# Antibody substitutions against a PTS EIIA domain

The target is a PTS EIIA type-4 domain-containing protein from Sulfobacillus, possibly just one domain of it.

Target sequence: MTGILLVSHSKQLAEGLAQLLHGVAGEDLLIETVGGMKTLGVDATMVLEGVDDLTDLGCTTILIFGDLGSAFLAAETARDLMQGSVDIRVVDAPFVEGSLAACMVLSMGSSAEEAITAAEEAYQIRKR

The binder is an antibody Fv, starting from these heavy and light chains: VH: DVQLQESGPGLVKPSQSLSLTCTVTGYSITSNRYWNWIRQFPGNELEWMGYIDSDGDTYYNPSLKSRISITRDTSKNQFFLQLNPVTTEDTATYYCARTVSTPALFLYWGQGTLVTVSA VL: DIKMTQSPSLMSASPGEKVTMTCSASSSISSVYWYQQKPRSSPKPWIYLTSKLVSGVPARFSGSGSGTSYSLTISSMEAEDAATYYCQQGSSYPLTFGAGTKLEIK

Here is the predicted structure of the unmutated complex.
């Protein structure tokens, strides 16, 4: 089962995105969020907490999206600390457009690989 | 691993205050989570009592009205239940539990602590 | 408040039997959550989002339903499945549980 982890410097931003993804792609998608609360920021420990929750829910593959470059660094650090014990994919995609594309693909029953490809292609699509 | 452990007096007199502590290990209570109290009555009925979120904001079951207070001490990684005043109908096993940030699933539970309200 | 009604309150099954228990909501909900509880233990999360198994739950368990009507099914009863099962709605506060279905082994 594939889960989504939204990693943001702001937990409120990640939660808002999760609400959008559930509203558009379906509430049966498994989405978890991590991020700073009153103090902005995110680190590898927070990411590991999100990974543990998704693993306990039965996820075998986790797609991670980050809001900024340092969120990607935190996610990559967490993945490396797990040493392959969980299939963690840090997806190089826009936070909103990429995660939405991935969730739409997953909701249709497509593979995690197809979802990653759809998410990565979001960089090529301009709003104007 | 997340562990939750309830502690507090097992016996409370009617009209007094029930106070319980949940000690959390393995994760910070300030991470993106909802920290709940749930009780189970002698007839096995479960009641969600309320939560404190990672920001310290609370939400309570209306059935408990102004009798309930949930607080926390982030330096000790603990959150607390206060129920005041209590009656014998508040006799139950009290659990602390954590939800995940998106679904309303209680993923992690403490072992529970029995509180008897008796004269 | 959304009332969750479980049926039956008590049932028995022999090893290998198919078991089905039901949970109904007083108004439409998006999904249900199921917990397994054994004596002197806390409830364990078992099924979430109606049909998804929590990690470690045996594949003989399944969940289904929509709207106001949901069920938990065990395809082939095993002795370790004897427990009380609770359903819970997460669509509206206060979060509410069913009264439980106690499942015994014959």
């Amino acid at each position: 089962m594939t889960g989504i982890l939204l990693v943001s410097h702001s937990k409120q931003l990640a939660e808002g995105l999760a609400q959008l993804l559930h509203g558009v792609a379906g509430e049966d998608l498994l989405i978890e969020t991590v991020g700073g609360m009153k103090t902005l920021g995110v680190d590898a420990t927070m990411v590991l907490e999100g990974v543990d929750d998704l693993t306990d829910l039965g996820c075998t593959t986790i797609l991670i999206f980050g809001d900024l470059g340092s969120a990607f660094l935190a996610a990559e650090t967490a993945r490396d600390l797990m040493q392959g014990s969980v299939d963690i994919r840090v997806v190089d995609a826009p936070f909103v457009e990429g995660s939405l594309a991935a969730c739409m693909v997953l909701s249709m029953g497509s593979s995690a690989e197809e979802a990653i490809t759809a998410a990565e292609e979001a960089y090529q699509i301009r709003k104007r | 691993d997340v562990q939750l452990q309830e502690s507090g007096p097992g016996l409370v007199k009617p009209s007094q205050s029930l106070s319980l502590t949940c000690t959390v290990t393995g994760y910070s209570i300030t991470s993106n989570r909802y920290w709940n109290w749930i009780r189970q009555f002698p007839g096995n009925e479960l009641e969600w009592m309320g939560y404190i979120d990672s920001d310290g904001d609370t939400y309570y079951n209306p059935s408990l009205k102004s009798r309930i207070s949930i607080t926390r001490d982030t330096s000790k990684n603990q959150f607390f239940l206060q129920l005041n005043p209590v009656t014998t109908e508040d006799t139950a096993t009290y659990y602390c539990a954590r939800t995940v940030s998106t679904p309303a699933l209680f993923l992690y539970w403490g072992q529970g602590t029995l509180v008897t309200v008796s004269a | 408040d959304i009332k969750m009604t479980q049926s039956p309150s008590l049932m028995s099954a022999s090893p290998g039997e198919k078991v089905t228990m039901t949970c109904s909501a007083s108004s439409s909900i998006s999904s249900v959550y199921w917990y397994q509880q054994k004596p002197r233990s806390s409830p364990k999360p078992w099924i979430y989002l109606t049909s998804k198994l929590v990690s470690g739950v045996p594949a003989r368990f399944s969940g289904s339903g929509s709207g106001t009507s949901y069920s938990l099914t065990i395809s082939s009863m095993e002795a370790e499945d004897a427990a009380t099962y609770y359903c819970q709605q997460g669509s509206s506060y206060p979060l509410t549980f069913g009264a439980g279905t106690k499942l015994e082994i014959k």

The site spans strand residues Leu30 to Gly35, a helical stretch carrying Glu49, Asp52, Asp53, Asp56 and Leu57, and nearby Lys11, Met37 and Lys38. Numbering runs sequentially along each chain. Antibody residues are marked heavy or light, and unmarked residues are the target's.

Each step is compared with the incumbent, the best design so far. Every structure here is computed, and every gain, loss or tie is an estimate rather than a measurement.

## The heavy CDR-H3 loop

What follows from changing heavy proline 103 to leucine, where the proline makes no lasting contact with the target?

The substitution is predicted to strengthen binding greatly and is carried forward. The leucine only grazes Leu30 and Glu32, too little to explain the gain. Removing proline's backbone constraint may help, as may placing a larger nonpolar group near the strand.

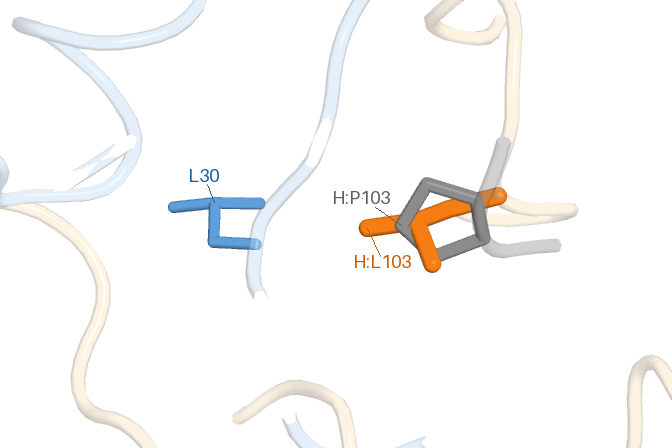
Heavy proline 103 to leucine beside Leu30, with the old side chain gray, the new one orange and target residues blue. The close-ups each come from a single predicted structure, whose polar contacts are dashed; the description keeps to bonds found in a majority of the models.

Heavy Val100 rests against Glu32 and Asp53. How does changing this valine to threonine fare?

Predicted binding strengthens, giving a new incumbent. Threonine hydrogen-bonds to Glu32, and heavy Leu103 settles against Leu57, although heavy Tyr108 loses its bond to Asp53. A hydroxyl plausibly suits these acidic neighbors better than valine's methyl group.

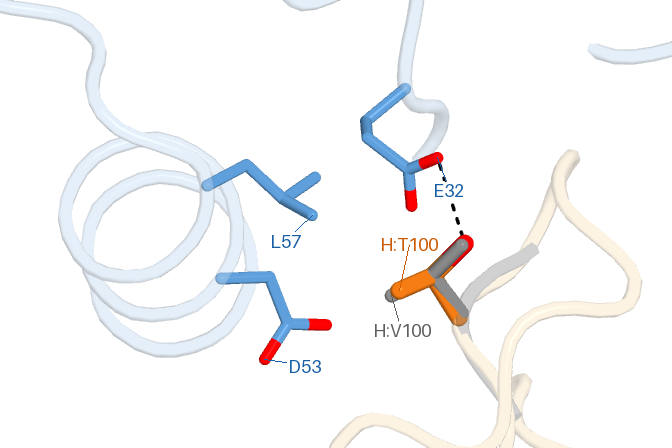
Heavy valine 100 to threonine, with Glu32, Asp53 and Leu57.

What about heavy leucine 107 to tyrosine, where the leucine lies against Asp53 and Asp56?

This is predicted to weaken binding sharply. Tyrosine bonds to the Asp56 backbone, but backbone hydrogen bonds disappear between heavy Asn32 and Thr33, heavy Ser101 and Glu32, and light Ser55 and Asp56. The larger ring probably shifts the fit of both chains.

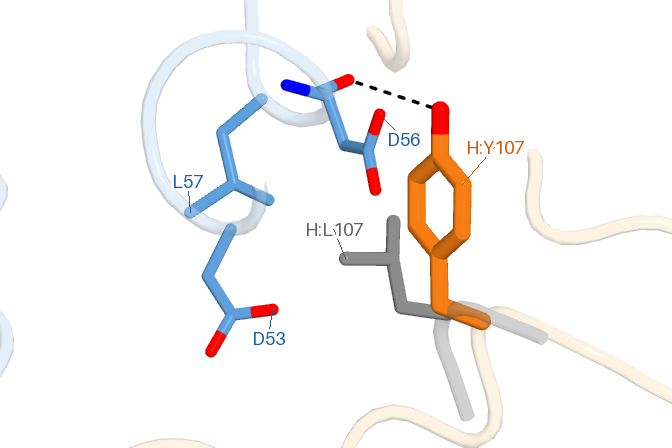
Heavy leucine 107 to tyrosine, with Asp53, Asp56 and Leu57.

Heavy Arg98 forms a salt bridge with Asp53. What happens on changing this arginine to asparagine?

Modelled binding becomes much weaker. Asparagine makes no stable contact, and heavy Leu107 comes away from Asp56. A short, neutral side chain apparently cannot replace arginine's reach and charge.

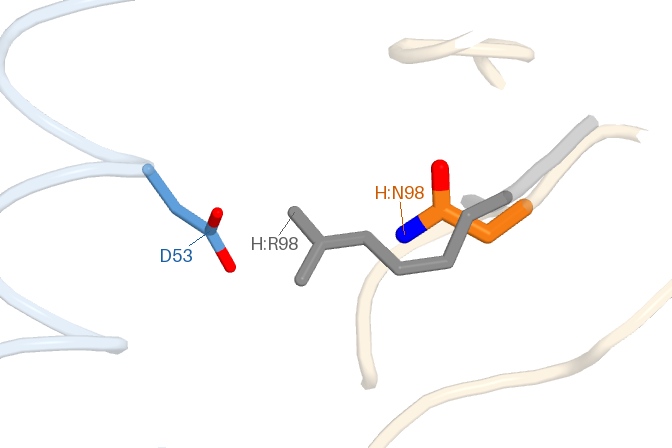
Heavy arginine 98 to asparagine, with Asp53.

## Heavy loops and the light CDR-L2 region

In CDR-H2, heavy Ser54 touches Met37. What is the effect of changing this serine to isoleucine?

The substitution is predicted to weaken binding. Isoleucine still touches Met37, while heavy Asn32 loses its bond to the Thr33 backbone. The branched side chain may disturb the neighboring loop without adding useful packing.

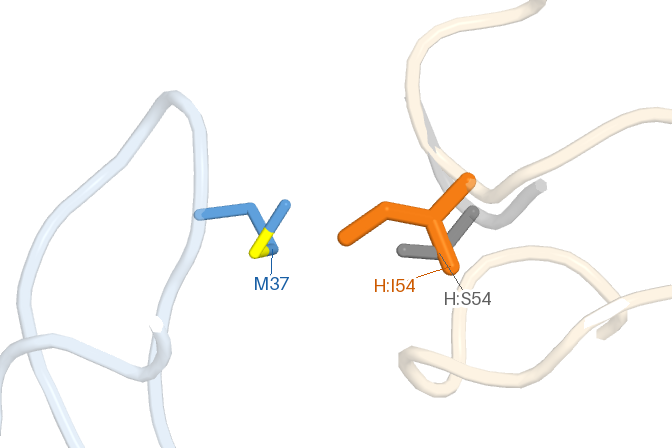
Heavy serine 54 to isoleucine, with Met37.

How does heavy threonine 100 to proline compare, given the threonine's hydrogen bond to Glu32?

Predicted binding is about the same, and threonine stays. Proline only brushes Glu32 and Asp53, but heavy Arg33 gains a salt bridge to Glu32 and heavy Tyr108 regains its bond to Asp53. These may compensate, suggesting that the threonine's bond is replaceable.

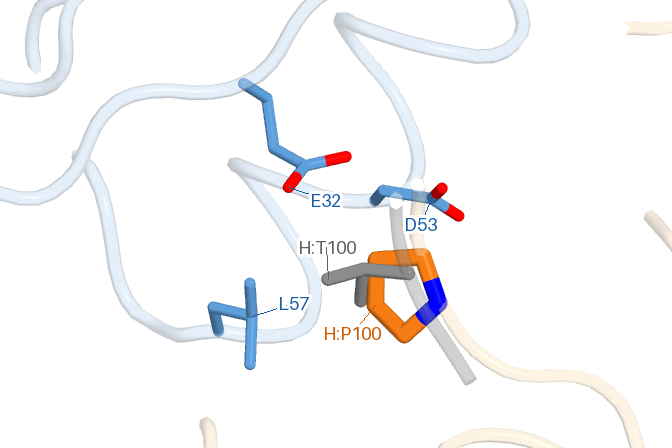
Heavy threonine 100 to proline, with Glu32, Asp53 and Leu57.

Light Val54, in CDR-L2, makes only glancing contact with Asp56 and Leu57. What comes of changing this valine to asparagine?

Binding is predicted to weaken greatly. Asparagine makes the same faint contacts, so they do not explain the loss. Valine may instead support the shape of its own loop.

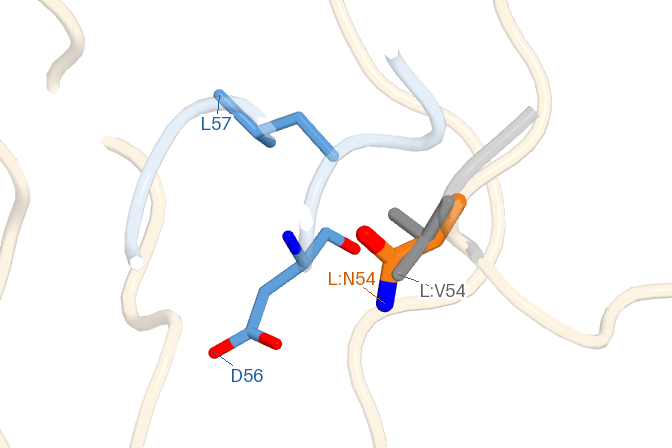
Light valine 54 to asparagine, with Asp56 and Leu57.

What does heavy arginine 98 to tyrosine do, at the position that forms a salt bridge with Asp53?

It lowers the predicted binding strength, though less than asparagine does. Tyrosine hydrogen-bonds to Asp53 and heavy Arg33 gains a salt bridge to Glu49, while heavy Leu107 leaves Asp56. Reaching the acid seems to recover part of what the charged arginine provides.

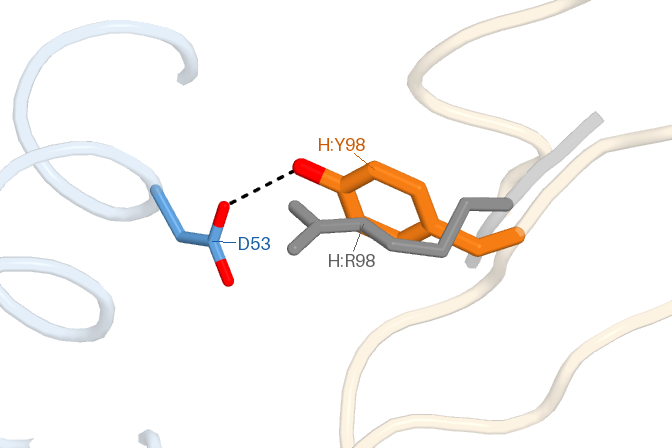
Heavy arginine 98 to tyrosine, with Asp53.

Light Tyr48, a framework residue, lies against Leu30 and Leu57 and hydrogen-bonds to the Leu57 backbone. What if this tyrosine becomes methionine?

A large weakening of binding is predicted. Methionine keeps the contact with the leucines but cannot make the hydrogen bond, and light Ser55 shifts its backbone bond from Asp56 to Leu57. The rigid ring and its hydroxyl probably hold this edge in register.

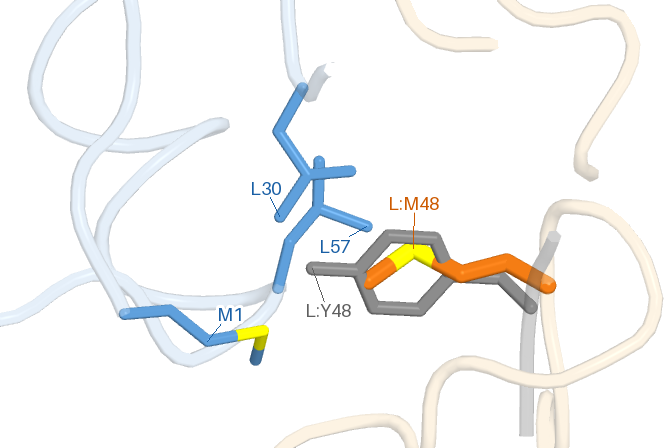
Light tyrosine 48 to methionine, with Met1, Leu30 and Leu57.

Heavy Leu103 now sits against Leu57. What results from changing this leucine to serine?

Computed binding is far weaker, and serine has no lasting target contact. Since serine also lacks proline's backbone constraint, leucine's advantage over both probably comes from its nonpolar bulk.

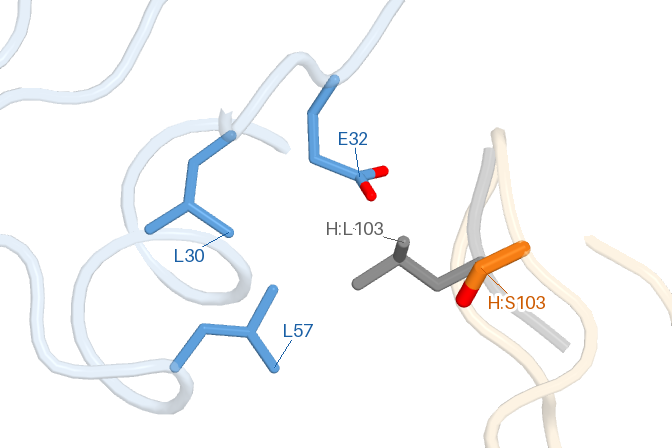
Heavy leucine 103 to serine, with Leu30, Glu32 and Leu57.

## Around the acidic helix and the Lys11 edge

Heavy Tyr108 hydrogen-bonds to Asp56, while light Ser55 touches that residue and bonds to it backbone to backbone. How do heavy tyrosine 108 to arginine and light serine 55 to tyrosine fare together?

The pair leaves predicted binding essentially unchanged and is not adopted. The arginine forms salt bridges with Asp52 and Asp56, and the new tyrosine keeps the serine's contacts. Salt bridges may add little where water competes, or the substitutions may offset each other.

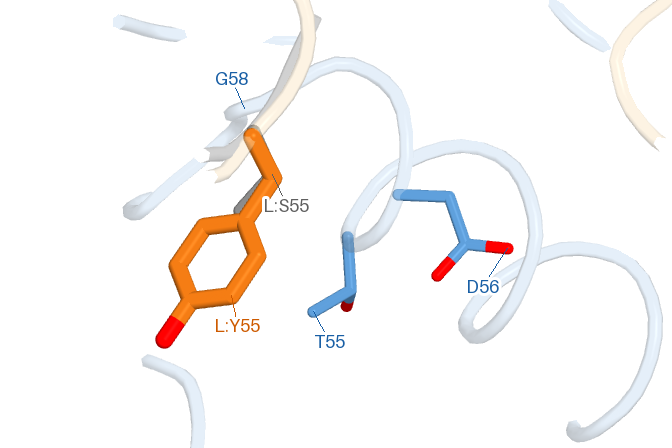
Light serine 55 to tyrosine, with Thr55, Asp56 and Gly58.

Heavy Asp55 touches Met37 and Lys38, and heavy Leu107 touches Asp53 and Asp56. What follows from heavy aspartate 55 to arginine together with heavy leucine 107 to serine?

The combination is predicted to weaken binding severely, and the antibody can no longer be placed reliably on the target. Arginine might be repelled by nearby lysines, and serine might leave a gap, but neither can be singled out.

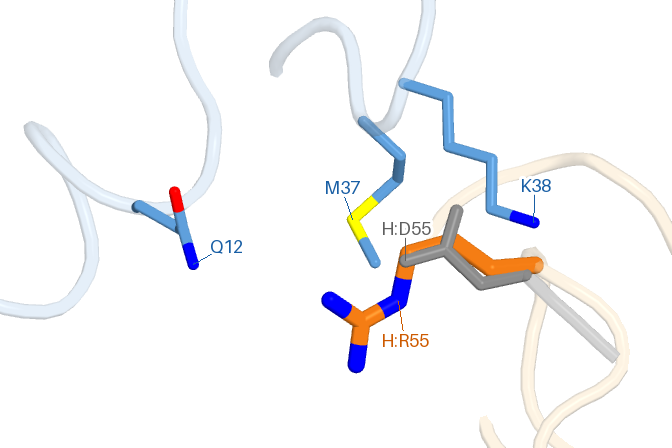
Heavy aspartate 55 to arginine, laid onto the earlier design's pose, with Gln12, Met37 and Lys38.

Neither heavy Trp35 in CDR-H1 nor light Ile29 in CDR-L1 steadily touches the target. What happens with heavy tryptophan 35 to tyrosine plus light isoleucine 29 to leucine?

Together they are predicted to strengthen binding, and both enter the incumbent. The tyrosine just reaches Glu49, and the leucine stays clear of the target. Heavy Tyr27 gains packing on Thr45 and Leu48, heavy Arg98 adds a salt bridge to Glu49, and heavy Asp55 leaves Met37. The benefit looks indirect and cannot be assigned to either substitution alone.

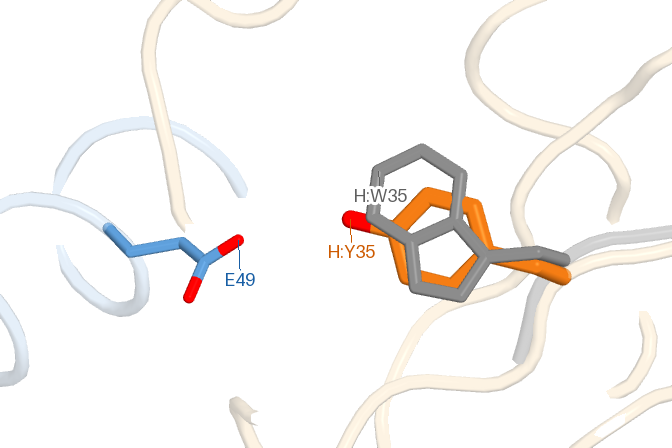
Heavy tryptophan 35 to tyrosine, with Glu49.

Heavy Asp55 now forms a salt bridge with Lys11. What is the effect of changing this aspartate to histidine?

Modelled binding holds about level, so the incumbent stands. Histidine only skims Lys11 and Met37, while heavy Asn32 gains a bond to the Gly35 backbone. The salt bridge appears to contribute little.

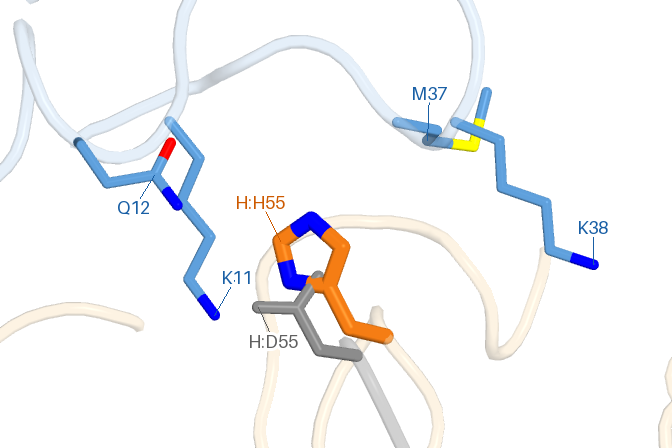
Heavy aspartate 55 to histidine, with Lys11, Gln12, Met37 and Lys38.

And what of heavy aspartate 55 to threonine, at that same contact with Lys11?

This too is predicted to make little difference, and aspartate remains. Threonine has no persistent contact, and heavy Ser54 loses its hydrogen bond to Lys11. Polar contacts at this edge seem dispensable.

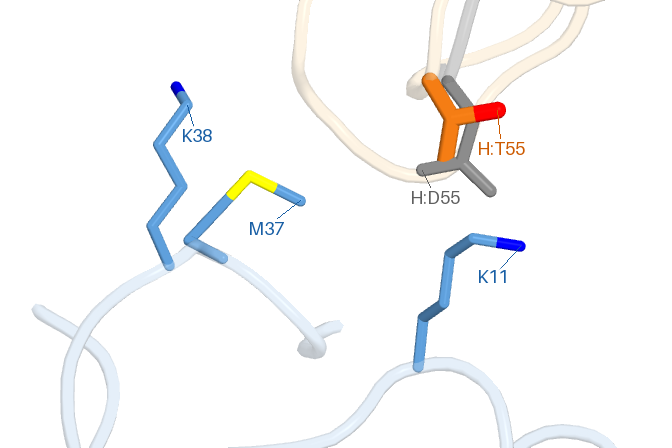
Heavy aspartate 55 to threonine, with Lys11, Met37 and Lys38.

Heavy Arg98 now pairs with both Glu49 and Asp53. How does changing this arginine to lysine turn out?

The prediction is weaker binding. Lysine keeps only the bridge to Asp53, and heavy Tyr27 trades its contacts with Thr45, Leu48 and Asp52 for bonds to Asp53 and the Glu49 backbone. Charge alone seems insufficient, with arginine's broad guanidinium group better able to span the acids.

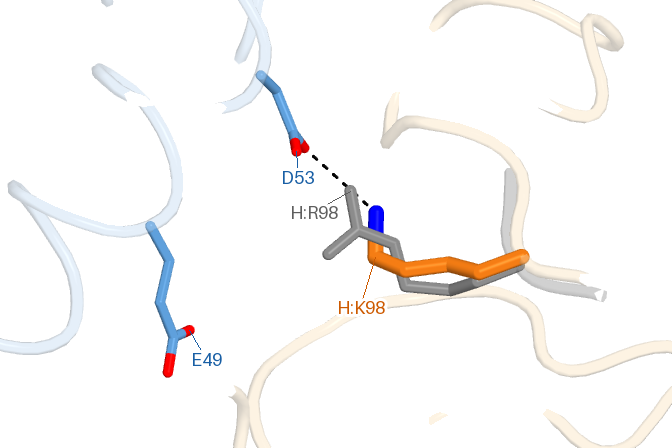
Heavy arginine 98 to lysine, with Glu49 and Asp53.

Heavy Ser54 now bonds to Lys11 and touches Met37, while heavy Leu107 rests on Asp53 and Leu57. What do heavy serine 54 to asparagine and heavy leucine 107 to tyrosine do together?

They are predicted to weaken binding substantially. Asparagine preserves the serine's contacts, tyrosine again bonds to the Asp56 backbone, and heavy Tyr27 loses Thr45, Leu48 and Asp52. The tyrosine is the likelier cause, given its earlier result alone, but the asparagine's effect remains unknown.

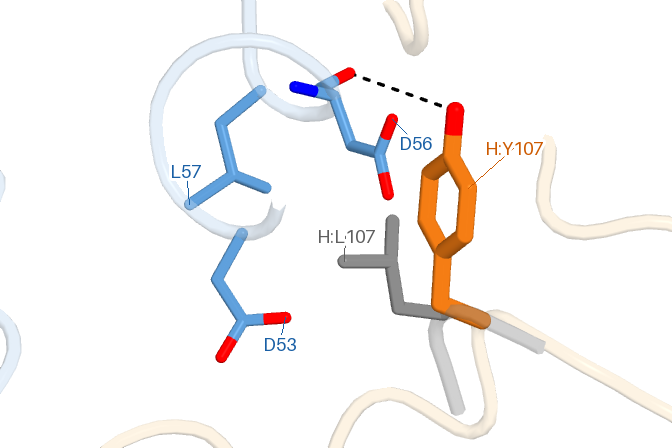
Heavy leucine 107 to tyrosine, with Asp53, Asp56 and Leu57.

## The whole interface

The best design combines heavy proline 103 to leucine, heavy valine 100 to threonine, heavy tryptophan 35 to tyrosine and light isoleucine 29 to leucine. It is predicted to bind much more strongly than the starting antibody, and its modelled interface is confident.

Final sequences: VH: DVQLQESGPGLVKPSQSLSLTCTVTGYSITSNRYYNWIRQFPGNELEWMGYIDSDGDTYYNPSLKSRISITRDTSKNQFFLQLNPVTTEDTATYYCARTTSTLALFLYWGQGTLVTVSA VL: DIKMTQSPSLMSASPGEKVTMTCSASSSLSSVYWYQQKPRSSPKPWIYLTSKLVSGVPARFSGSGSGTSYSLTISSMEAEDAATYYCQQGSSYPLTFGAGTKLEIK

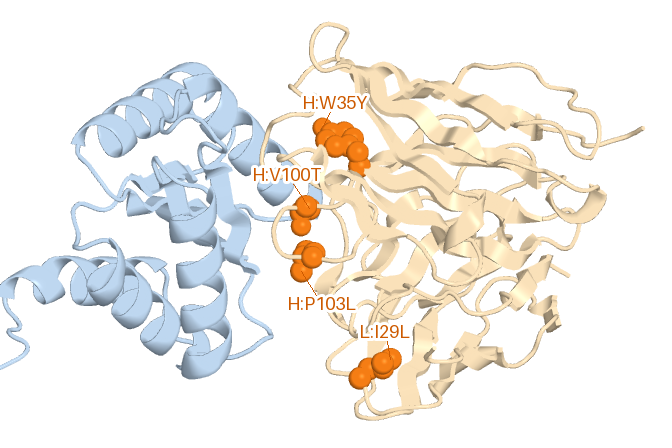
The whole final complex, with the target pale blue, the binder pale orange and side chains that differ from the start as orange spheres.

The predictions favor arginine at heavy 98 to engage Glu49 and Asp53. Around Leu30 and Leu57, they favor leucine at heavy 103 and 107, and tyrosine at light 48 for packing combined with a hydrogen bond. Beside Glu32, threonine or proline at heavy 100 does better than valine. Heavy Asn32 and heavy Ser101 bond to the target's strand, though neither is tested by substitution.

With little direct contact, light 54 still favors valine, and heavy Tyr35 with light Leu29 is favored as a pair. Heavy 55 tolerates aspartate, histidine or threonine.

The computed results argue against tyrosine at heavy 107, isoleucine in place of heavy Ser54, proline or serine at heavy 103, methionine at light 48, asparagine at light 54, and replacing heavy Arg98, even with lysine.